The target is a bacterial Ig-like domain-containing protein.

Target sequence: MSLTTPARTKMGSKLMALTLAAGLLAGPIAVDAAPAEAATKKCAVKMSNSKPRQYSNTWVNVSKVGSKAKVETIAHYKTTKTKKKATASKKGRASLKYYISGATPGKKVSVTVTAKKGKTTWKCSTSFKPVKKR

Starting binder sequence: GSSEEEFDRFLRKNFNPKKMKKNYKEFKKKVKKLKKKARKLSPKKRRKFYRMMRDALLHNAEEIQNGEIDPDEFFAGFGDAVEDLQ

Computed backbone of the complex, before any changes:
């Protein structure tokens, strides 16, 4: 038996009475459905100390994101990146502690912030310049 | 001994793998990567780089070993430092 089965044929096939020539009646076909767009908004961010000494701490203080948004910060050193994550408070704030290691004194390190909640994304950025440890 | 060998002895003396647990694997990985970069420096600059690293590690040894400072974060700026010495 039986019957065999199937391949998967594809189907394209056919049962086939289905071969339609494409493009024959060239009336315009409007596809009018616009998808819901993701929103991108600007957050706020400030360094607690924008000139931290090497081997000390500074904080990335994020605000104006959604309540409980998932916040990600990235410090962009010259050769590496340091990523941190936090969940914003009910008031839309997060504070992320960064330990400043042997980063080059006087060279700007940018800090980018992305926060997400639902379909909404917030983006902002700041920077710091390390100073030499004495 | 070479400055790299002196640094390796410093690490063995001052950092305990059992105390660091899973962070030790990442610590070693970051050190290995920085040693590879440091080998491209002149001997004088390589010794200076290892002195910088040793001093910073010694200053923060407790926090690194107990996990208060993540190895990724501790070493994040030293790639820049070694490049700046070139």

All structures and outcomes below are a model's predictions, and real binding may differ.

The first variant changed binder phenylalanine 74 to valine, in a loop, and aspartate 80 to serine, in helix 4. It ranked worse than the starting design. Neither binder could be placed reliably on the target, so no contact accounted for the cost of giving up an aromatic ring and a negative charge.

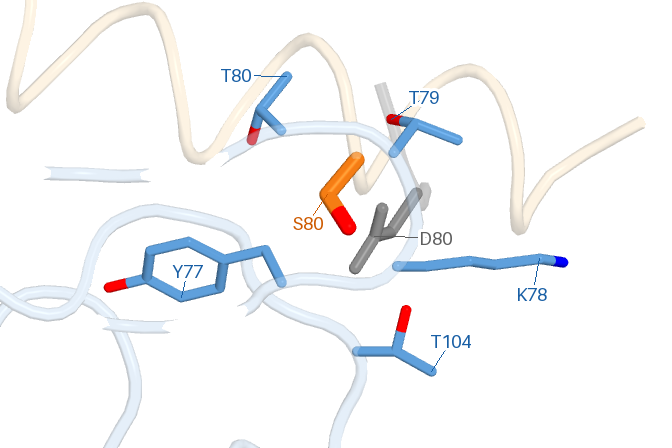
Binder aspartate 80 to serine is shown with target Tyr77, Lys78, Thr79, Thr80 and Thr104, with the old side chain gray, the new one orange and target residues blue. In every panel, a dashed line is a polar contact in that particular model; a bond that most other predictions lack is treated as absent in the text.

Changing binder isoleucine 69 to valine, in the loop, and phenylalanine 78 to asparagine, in helix 4, left the ranking about the same. Both side chains became smaller and one became polar, but the binder's position remained uncertain. The starting design was kept.

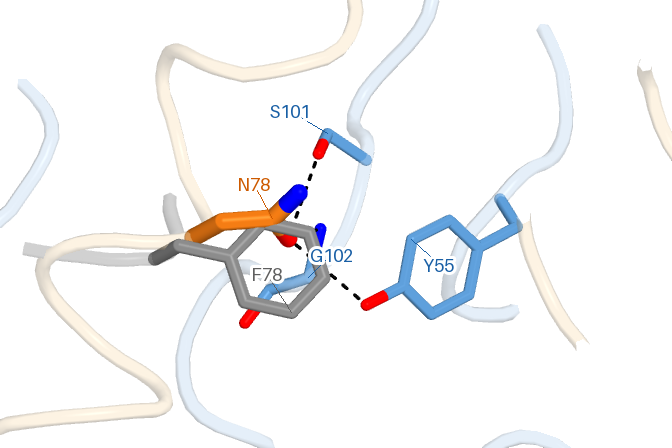
Binder phenylalanine 78 to asparagine is shown with target Tyr55, Ser101 and Gly102.

A variant combining alanine 56 to threonine, in binder helix 3, with glutamate 83 to aspartate, in helix 4, scored below the starting design. There was no dependable interface to interpret. Both new residues generally suit helices less well than those they replaced, which may have contributed.

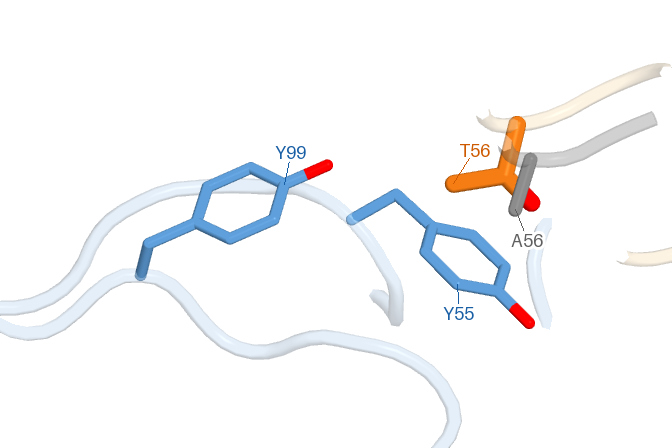
Binder alanine 56 to threonine is shown with target Tyr55 and Tyr99.

Two edits in binder helix 4, phenylalanine 78 to proline and aspartate 80 to serine, were together predicted to impair binding. Proline lacks the backbone hydrogen that helps hold a helix together, but without a reliable pose the cause remained open.

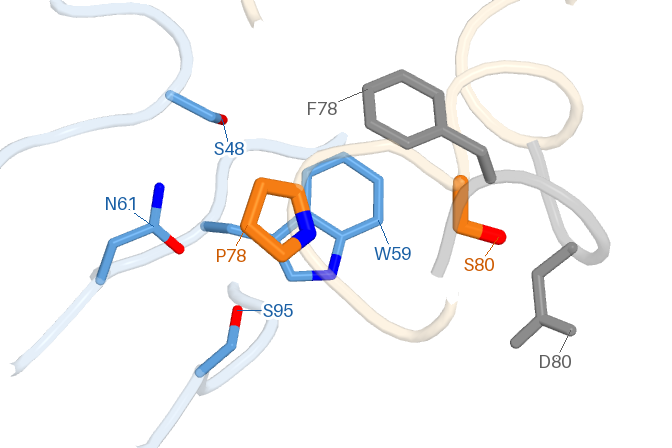
Binder phenylalanine 78 to proline and aspartate 80 to serine appear in an overlay with target Ser48, Trp59, Asn61 and Ser95.

With glutamate 73 to leucine in the loop and alanine 76 to valine in helix 4, the binder was less likely to bind than the starting design, by the model. The added hydrophobic surface produced no well-defined interface, and the two effects could not be separated.

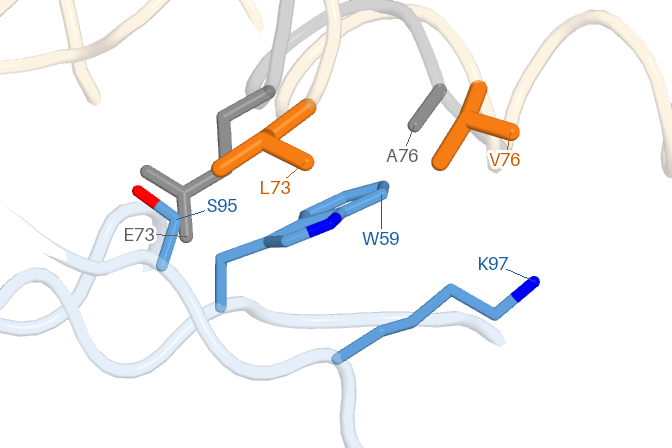
Binder glutamate 73 to leucine and alanine 76 to valine appear in an overlay with target Trp59, Ser95 and Lys97.

Pairing asparagine 60 to arginine, in binder helix 3, with phenylalanine 75 to glutamate, in the loop, was computed to be unfavorable. Each edit put a charge at a previously neutral position. The placement stayed unresolved, so contacts offered no explanation.

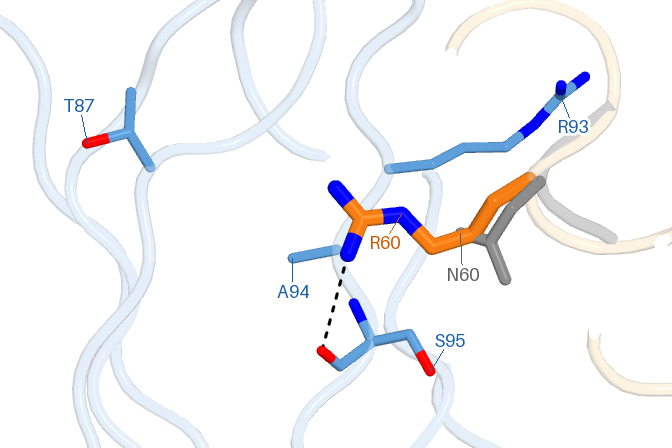
Binder asparagine 60 to arginine appears in an overlay with target Thr87, Arg93, Ala94 and Ser95.

The next variant combined phenylalanine 78 to asparagine and aspartate 80 to serine in binder helix 4, and it ranked worse. Its pose was also uncertain. Every variant with binder Ser80 had fallen behind the starting design, which suggested a preference for aspartate, although a second edit was always present.

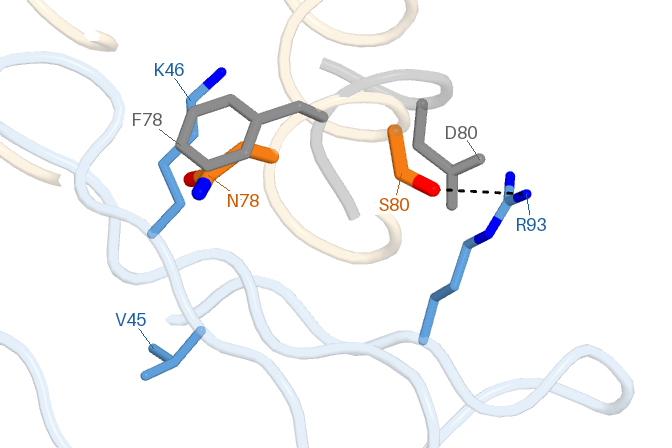
Binder phenylalanine 78 to asparagine and aspartate 80 to serine appear in an overlay with target Val45, Lys46 and Arg93.

A single edit in the binder loop, glutamate 73 to aspartate, scored far above the starting design. Where the Glu73 binder had no settled position, Asp73 formed a salt bridge with target Lys84, lay against target Tyr98 and Tyr99, and hydrogen-bonded to the backbone of that Tyr99. Aspartate carries the same charge on a side chain one carbon shorter, so the gain probably came from geometry: a less flexible acid could meet both the lysine and the backbone of the target strand. This variant became the best design so far.

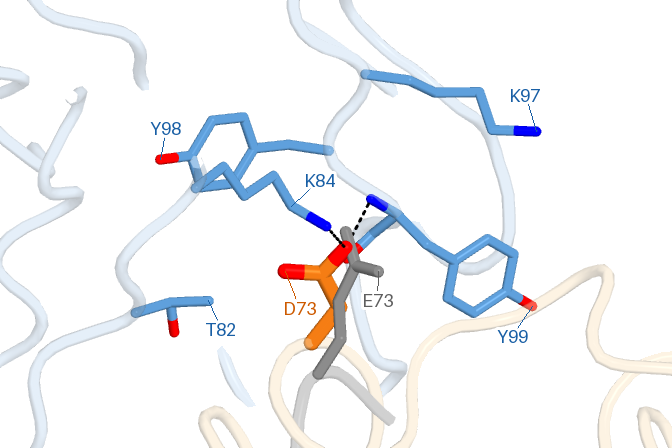
Binder glutamate 73 to aspartate is shown with target Thr82, Lys84, Lys97, Tyr98 and Tyr99.

On the Asp73 design, methionine 53 to phenylalanine in binder helix 3 was predicted to impair binding severely. Met53 had made no lasting contact with the target, yet the variant could no longer be placed with confidence. The rigid ring may have disturbed the binder's own packing.

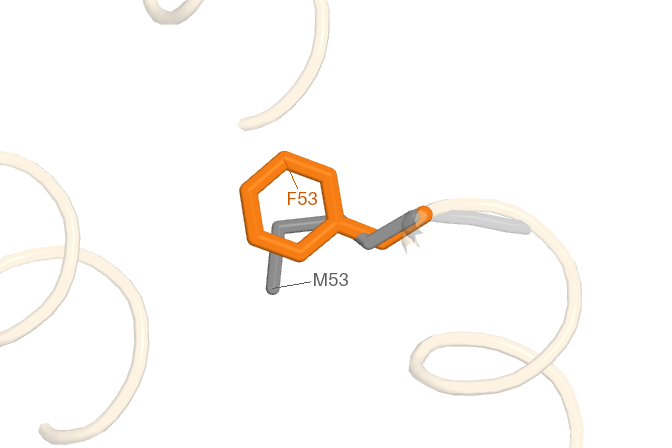
Binder methionine 53 to phenylalanine appears in an overlay, with no target residue near enough to draw.

Changing phenylalanine 78 to leucine and alanine 81 to aspartate, both in binder helix 4, gave a variant that ranked far worse than the best design so far. Binder Phe78 had rested on target Ala103, whereas Ala81 had no consistent partner, and the edits left the pose undefined. Altered packing or a poorly accommodated charge could each have been responsible.

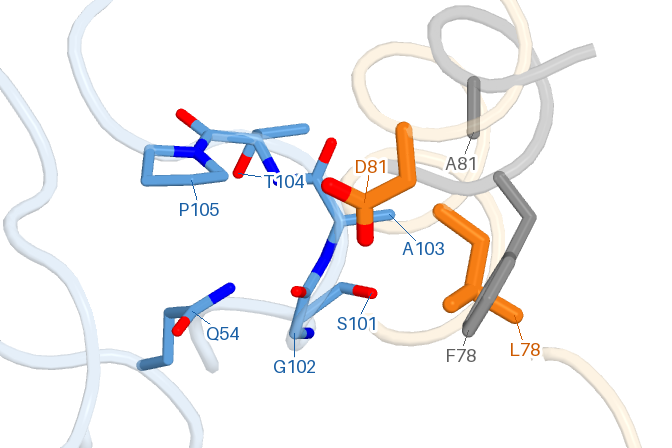
Binder phenylalanine 78 to leucine and alanine 81 to aspartate appear in an overlay with target Gln54 and Ser101 through Pro105.

The binder loop edit glutamate 68 to serine scored below the best design so far. Glu68 had only grazed target Lys97, while Ser68 hydrogen-bonded to it through the binder backbone. Binder Phe74 and Phe78 gained packing against target Tyr99 and Ser101, respectively, but the backbone of binder Asp80 lost its hydrogen bond to target Thr79. That loss, or the removal of an acid near a lysine, may have outweighed the new contacts.

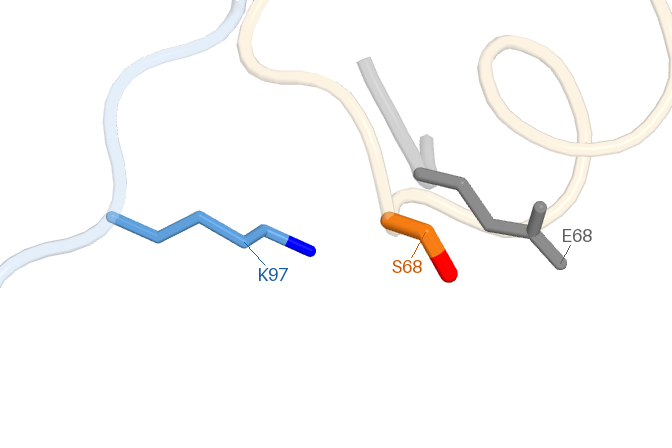
Binder glutamate 68 to serine is shown with target Lys97.

Alanine 81 to serine, in binder helix 4, was computed to be probably unfavorable. Unlike the alanine, which had no regular target contact, the serine hydrogen-bonded to the backbone of target Gly102, and binder Glu83 gained packing against target Lys78. The new bond may not have repaid the cost of stripping water from a hydroxyl or of replacing a good helix former.

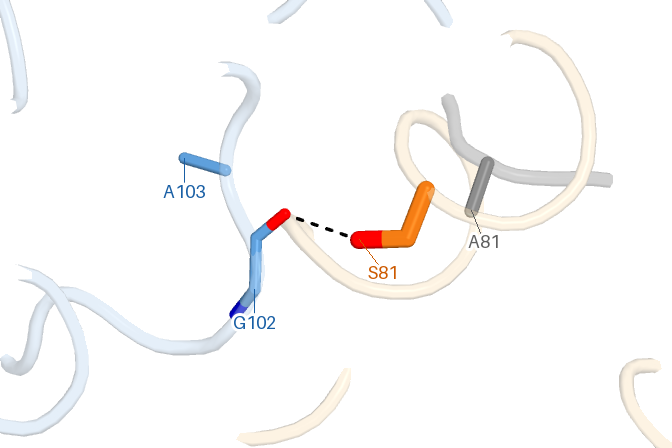
Binder alanine 81 to serine is shown with target Gly102 and Ala103.

When aspartate 73 to alanine in the loop accompanied alanine 81 to serine, the binder was far less likely to bind, by the model. Alanine could not reproduce the salt bridge to target Lys84 or the side-chain hydrogen bond to the backbone of target Tyr99, and no reliable pose remained. Since the serine alone had left the pose defined, losing binder Asp73 was probably the main cause.

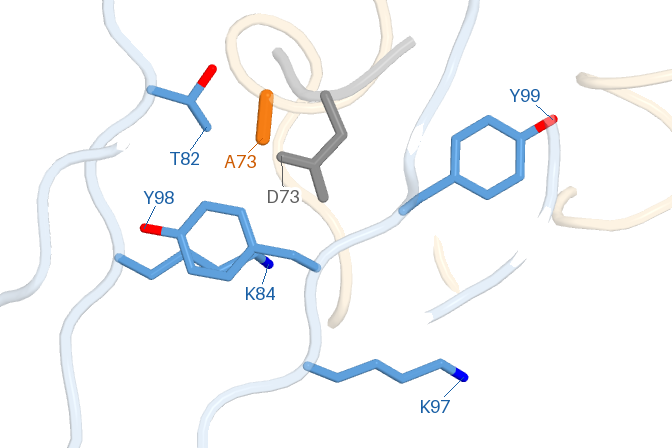
Binder aspartate 73 to alanine is shown with target Thr82, Lys84, Lys97, Tyr98 and Tyr99.

Glycine 79 to leucine and aspartate 80 to isoleucine, adjacent in binder helix 4, together scored far below the best design so far. Binder Gly79 had lightly touched target Thr79. Binder Asp80 had packed against target Lys78 and hydrogen-bonded to the backbone of target Lys78 and Thr79 and to the threonine's side chain. The variant's placement was uncertain, plausibly because bulky hydrocarbon side chains could not satisfy this polar target loop, although neither edit was tested alone.

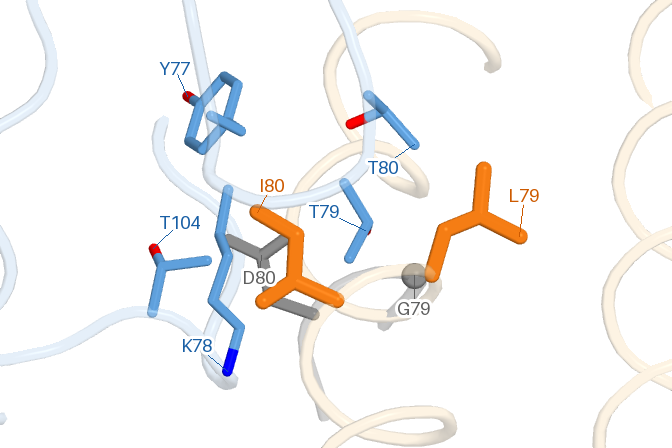
Binder glycine 79 to leucine and aspartate 80 to isoleucine appear in an overlay with target Tyr77 through Thr80 and Thr104.

In the same binder helix, phenylalanine 78 to glutamate with glycine 79 to alanine was predicted to improve binding greatly. The pose shifted. Whereas binder Phe78 had leaned on target Ala103, Glu78 hydrogen-bonded to target Tyr55, Ser101 and the Gly102 backbone, and also packed against that tyrosine. Binder Ala79 remained peripheral, brushing target Thr79 and Thr80. Binder Glu83 and Asp84 gained packing with target Lys78 and Thr104, respectively, while binder His59 left target Tyr55 and the binder Asp80 backbone lost its bond to target Thr79.

A carboxylate may have suited these hydroxyl and backbone groups better than a phenyl ring, and alanine may have steadied the helix, but their contributions were not separated. Both edits joined Asp73 in the best design so far.

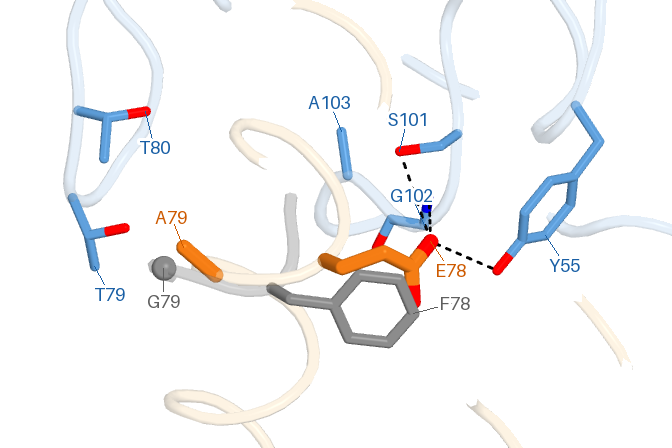
Binder phenylalanine 78 to glutamate and glycine 79 to alanine are shown with target Tyr55, Thr79, Thr80 and Ser101 through Ala103.

A variant with asparagine 60 to glutamine, in binder helix 3, and aspartate 84 to asparagine, in helix 4, ranked worse than that design. Binder Gln60 kept the hydrogen bond to target Tyr99 and added packing there. Binder Asn84 still hydrogen-bonded to target Thr104, but lost the packing against it and the salt bridge with target Lys78. Elsewhere, target Thr79 gained a hydrogen bond with binder Lys37 and lost one with binder Asp80, and binder Ala56 came away from target Tyr55. The missing charge pair was a plausible cause, though the glutamine could not be excluded.

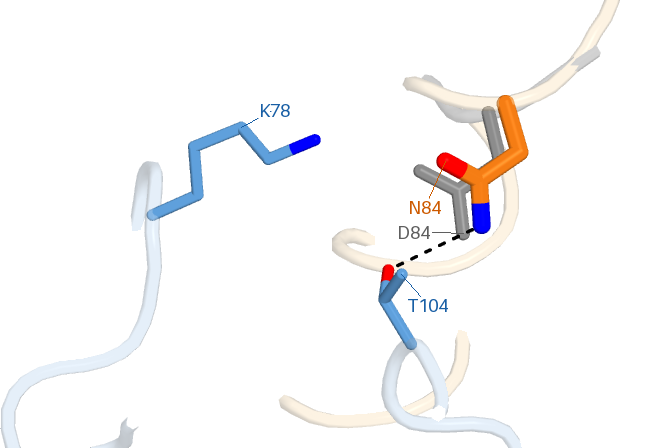
Binder aspartate 84 to asparagine is shown with target Lys78 and Thr104.

Asparagine 23 to tyrosine, in binder helix 2, scored about level with the best design so far. Neither residue engaged the target consistently, which probably explained the tolerance for a large ring. The edit was not retained.

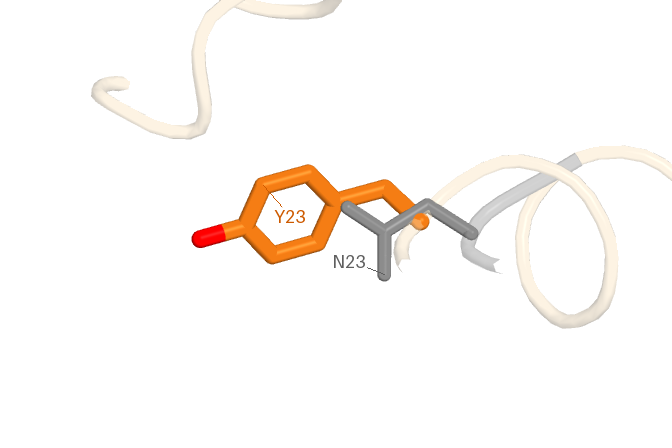
Binder asparagine 23 to tyrosine is shown, with no target residue near enough to draw.

Two loop edits, isoleucine 69 to methionine and phenylalanine 74 to glutamine, made the binder more likely to bind, by the model. Binder Ile69 had packed against target Tyr99, and binder Phe74 had met target Ser101 through packing and a backbone hydrogen bond. Neither replacement held a steady contact. In a shifted pose, binder Met52 replaced Ala56 against target Tyr55, and binder His59 hydrogen-bonded to target Asn57 and lay against target Tyr99. Binder Asn60 lost its hydrogen bond to target Tyr99, and binder Asp70 its salt bridge with target Lys84. The benefit therefore seemed indirect, perhaps reflecting a better seating of helix 3. Both edits were carried forward.

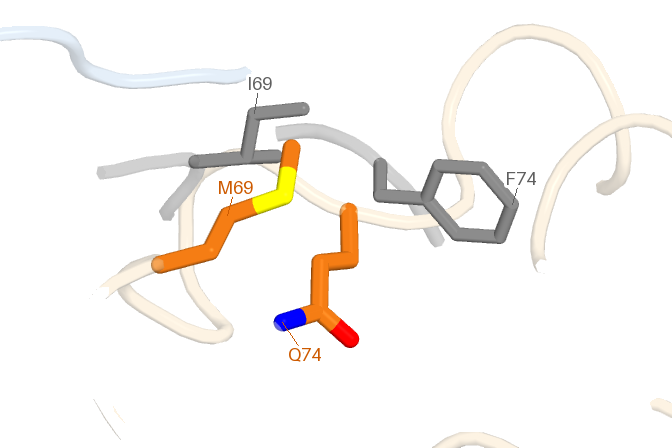
Binder isoleucine 69 to methionine and phenylalanine 74 to glutamine appear in an overlay, with no target residue near enough to draw.

Aspartate 70 to threonine, in the binder loop, was computed to be strongly unfavorable. Asp70 had no persistent target partner in the best design so far, and Thr70 only skimmed target Lys83, so contacts did not explain the drop. The aspartate may have shaped the loop or offered longer-range attraction to the target's lysines.

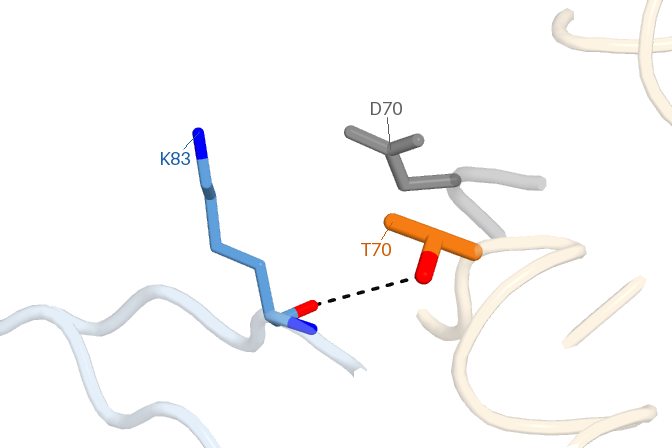
Binder aspartate 70 to threonine is shown with target Lys83.

The best design overall carried isoleucine 69 to methionine, glutamate 73 to aspartate, phenylalanine 74 to glutamine, phenylalanine 78 to glutamate and glycine 79 to alanine. It ranked far better than the starting design and had a confidently predicted interface.

Final binder sequence: GSSEEEFDRFLRKNFNPKKMKKNYKEFKKKVKKLKKKARKLSPKKRRKFYRMMRDALLHNAEEIQNGEMDPDDQFAGEADAVEDLQ

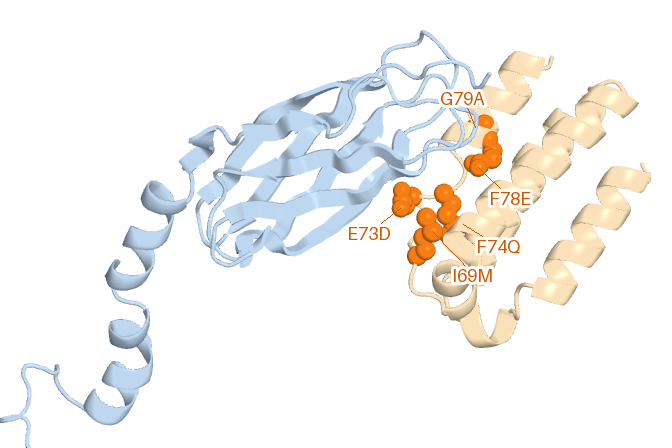
The final complex is shown with the target pale blue, the binder pale orange and side chains that differ from the start as orange spheres.

The predictions favored a binder that presented well-placed acids to the target's lysines, hydroxyls and exposed backbone. The clearest preference was for a short aspartate at binder position 73, paired with target Lys84. In helix 4 of the final design, Glu78 hydrogen-bonded to target Ser101, and Asp80 to the backbone of target Lys78, Thr79 and Thr104, while Asp84 engaged target Lys78 and Thr104. Small binder alanines at 76 and 81 fitted against target Tyr77 and Gly102, and binder Glu83 against target Thr79. From helix 3, binder Met52 covered target Tyr55, and Ala56 and His59 met target Tyr99, with the histidine also bonding to target Asn57. Binder Glu78 with Ala79, and Met69 with Gln74, were favored as pairs.

The predictions argued against removing the binder's acids at 68, 70 and 73 and, on the evidence of paired edits, at 80 and 84. They also disfavored phenylalanine at 53, bulky hydrophobic residues at 79 and 80 together, and probably polar replacements at 81. An added hydrogen bond or packing contact was not in itself enough to improve predicted binding.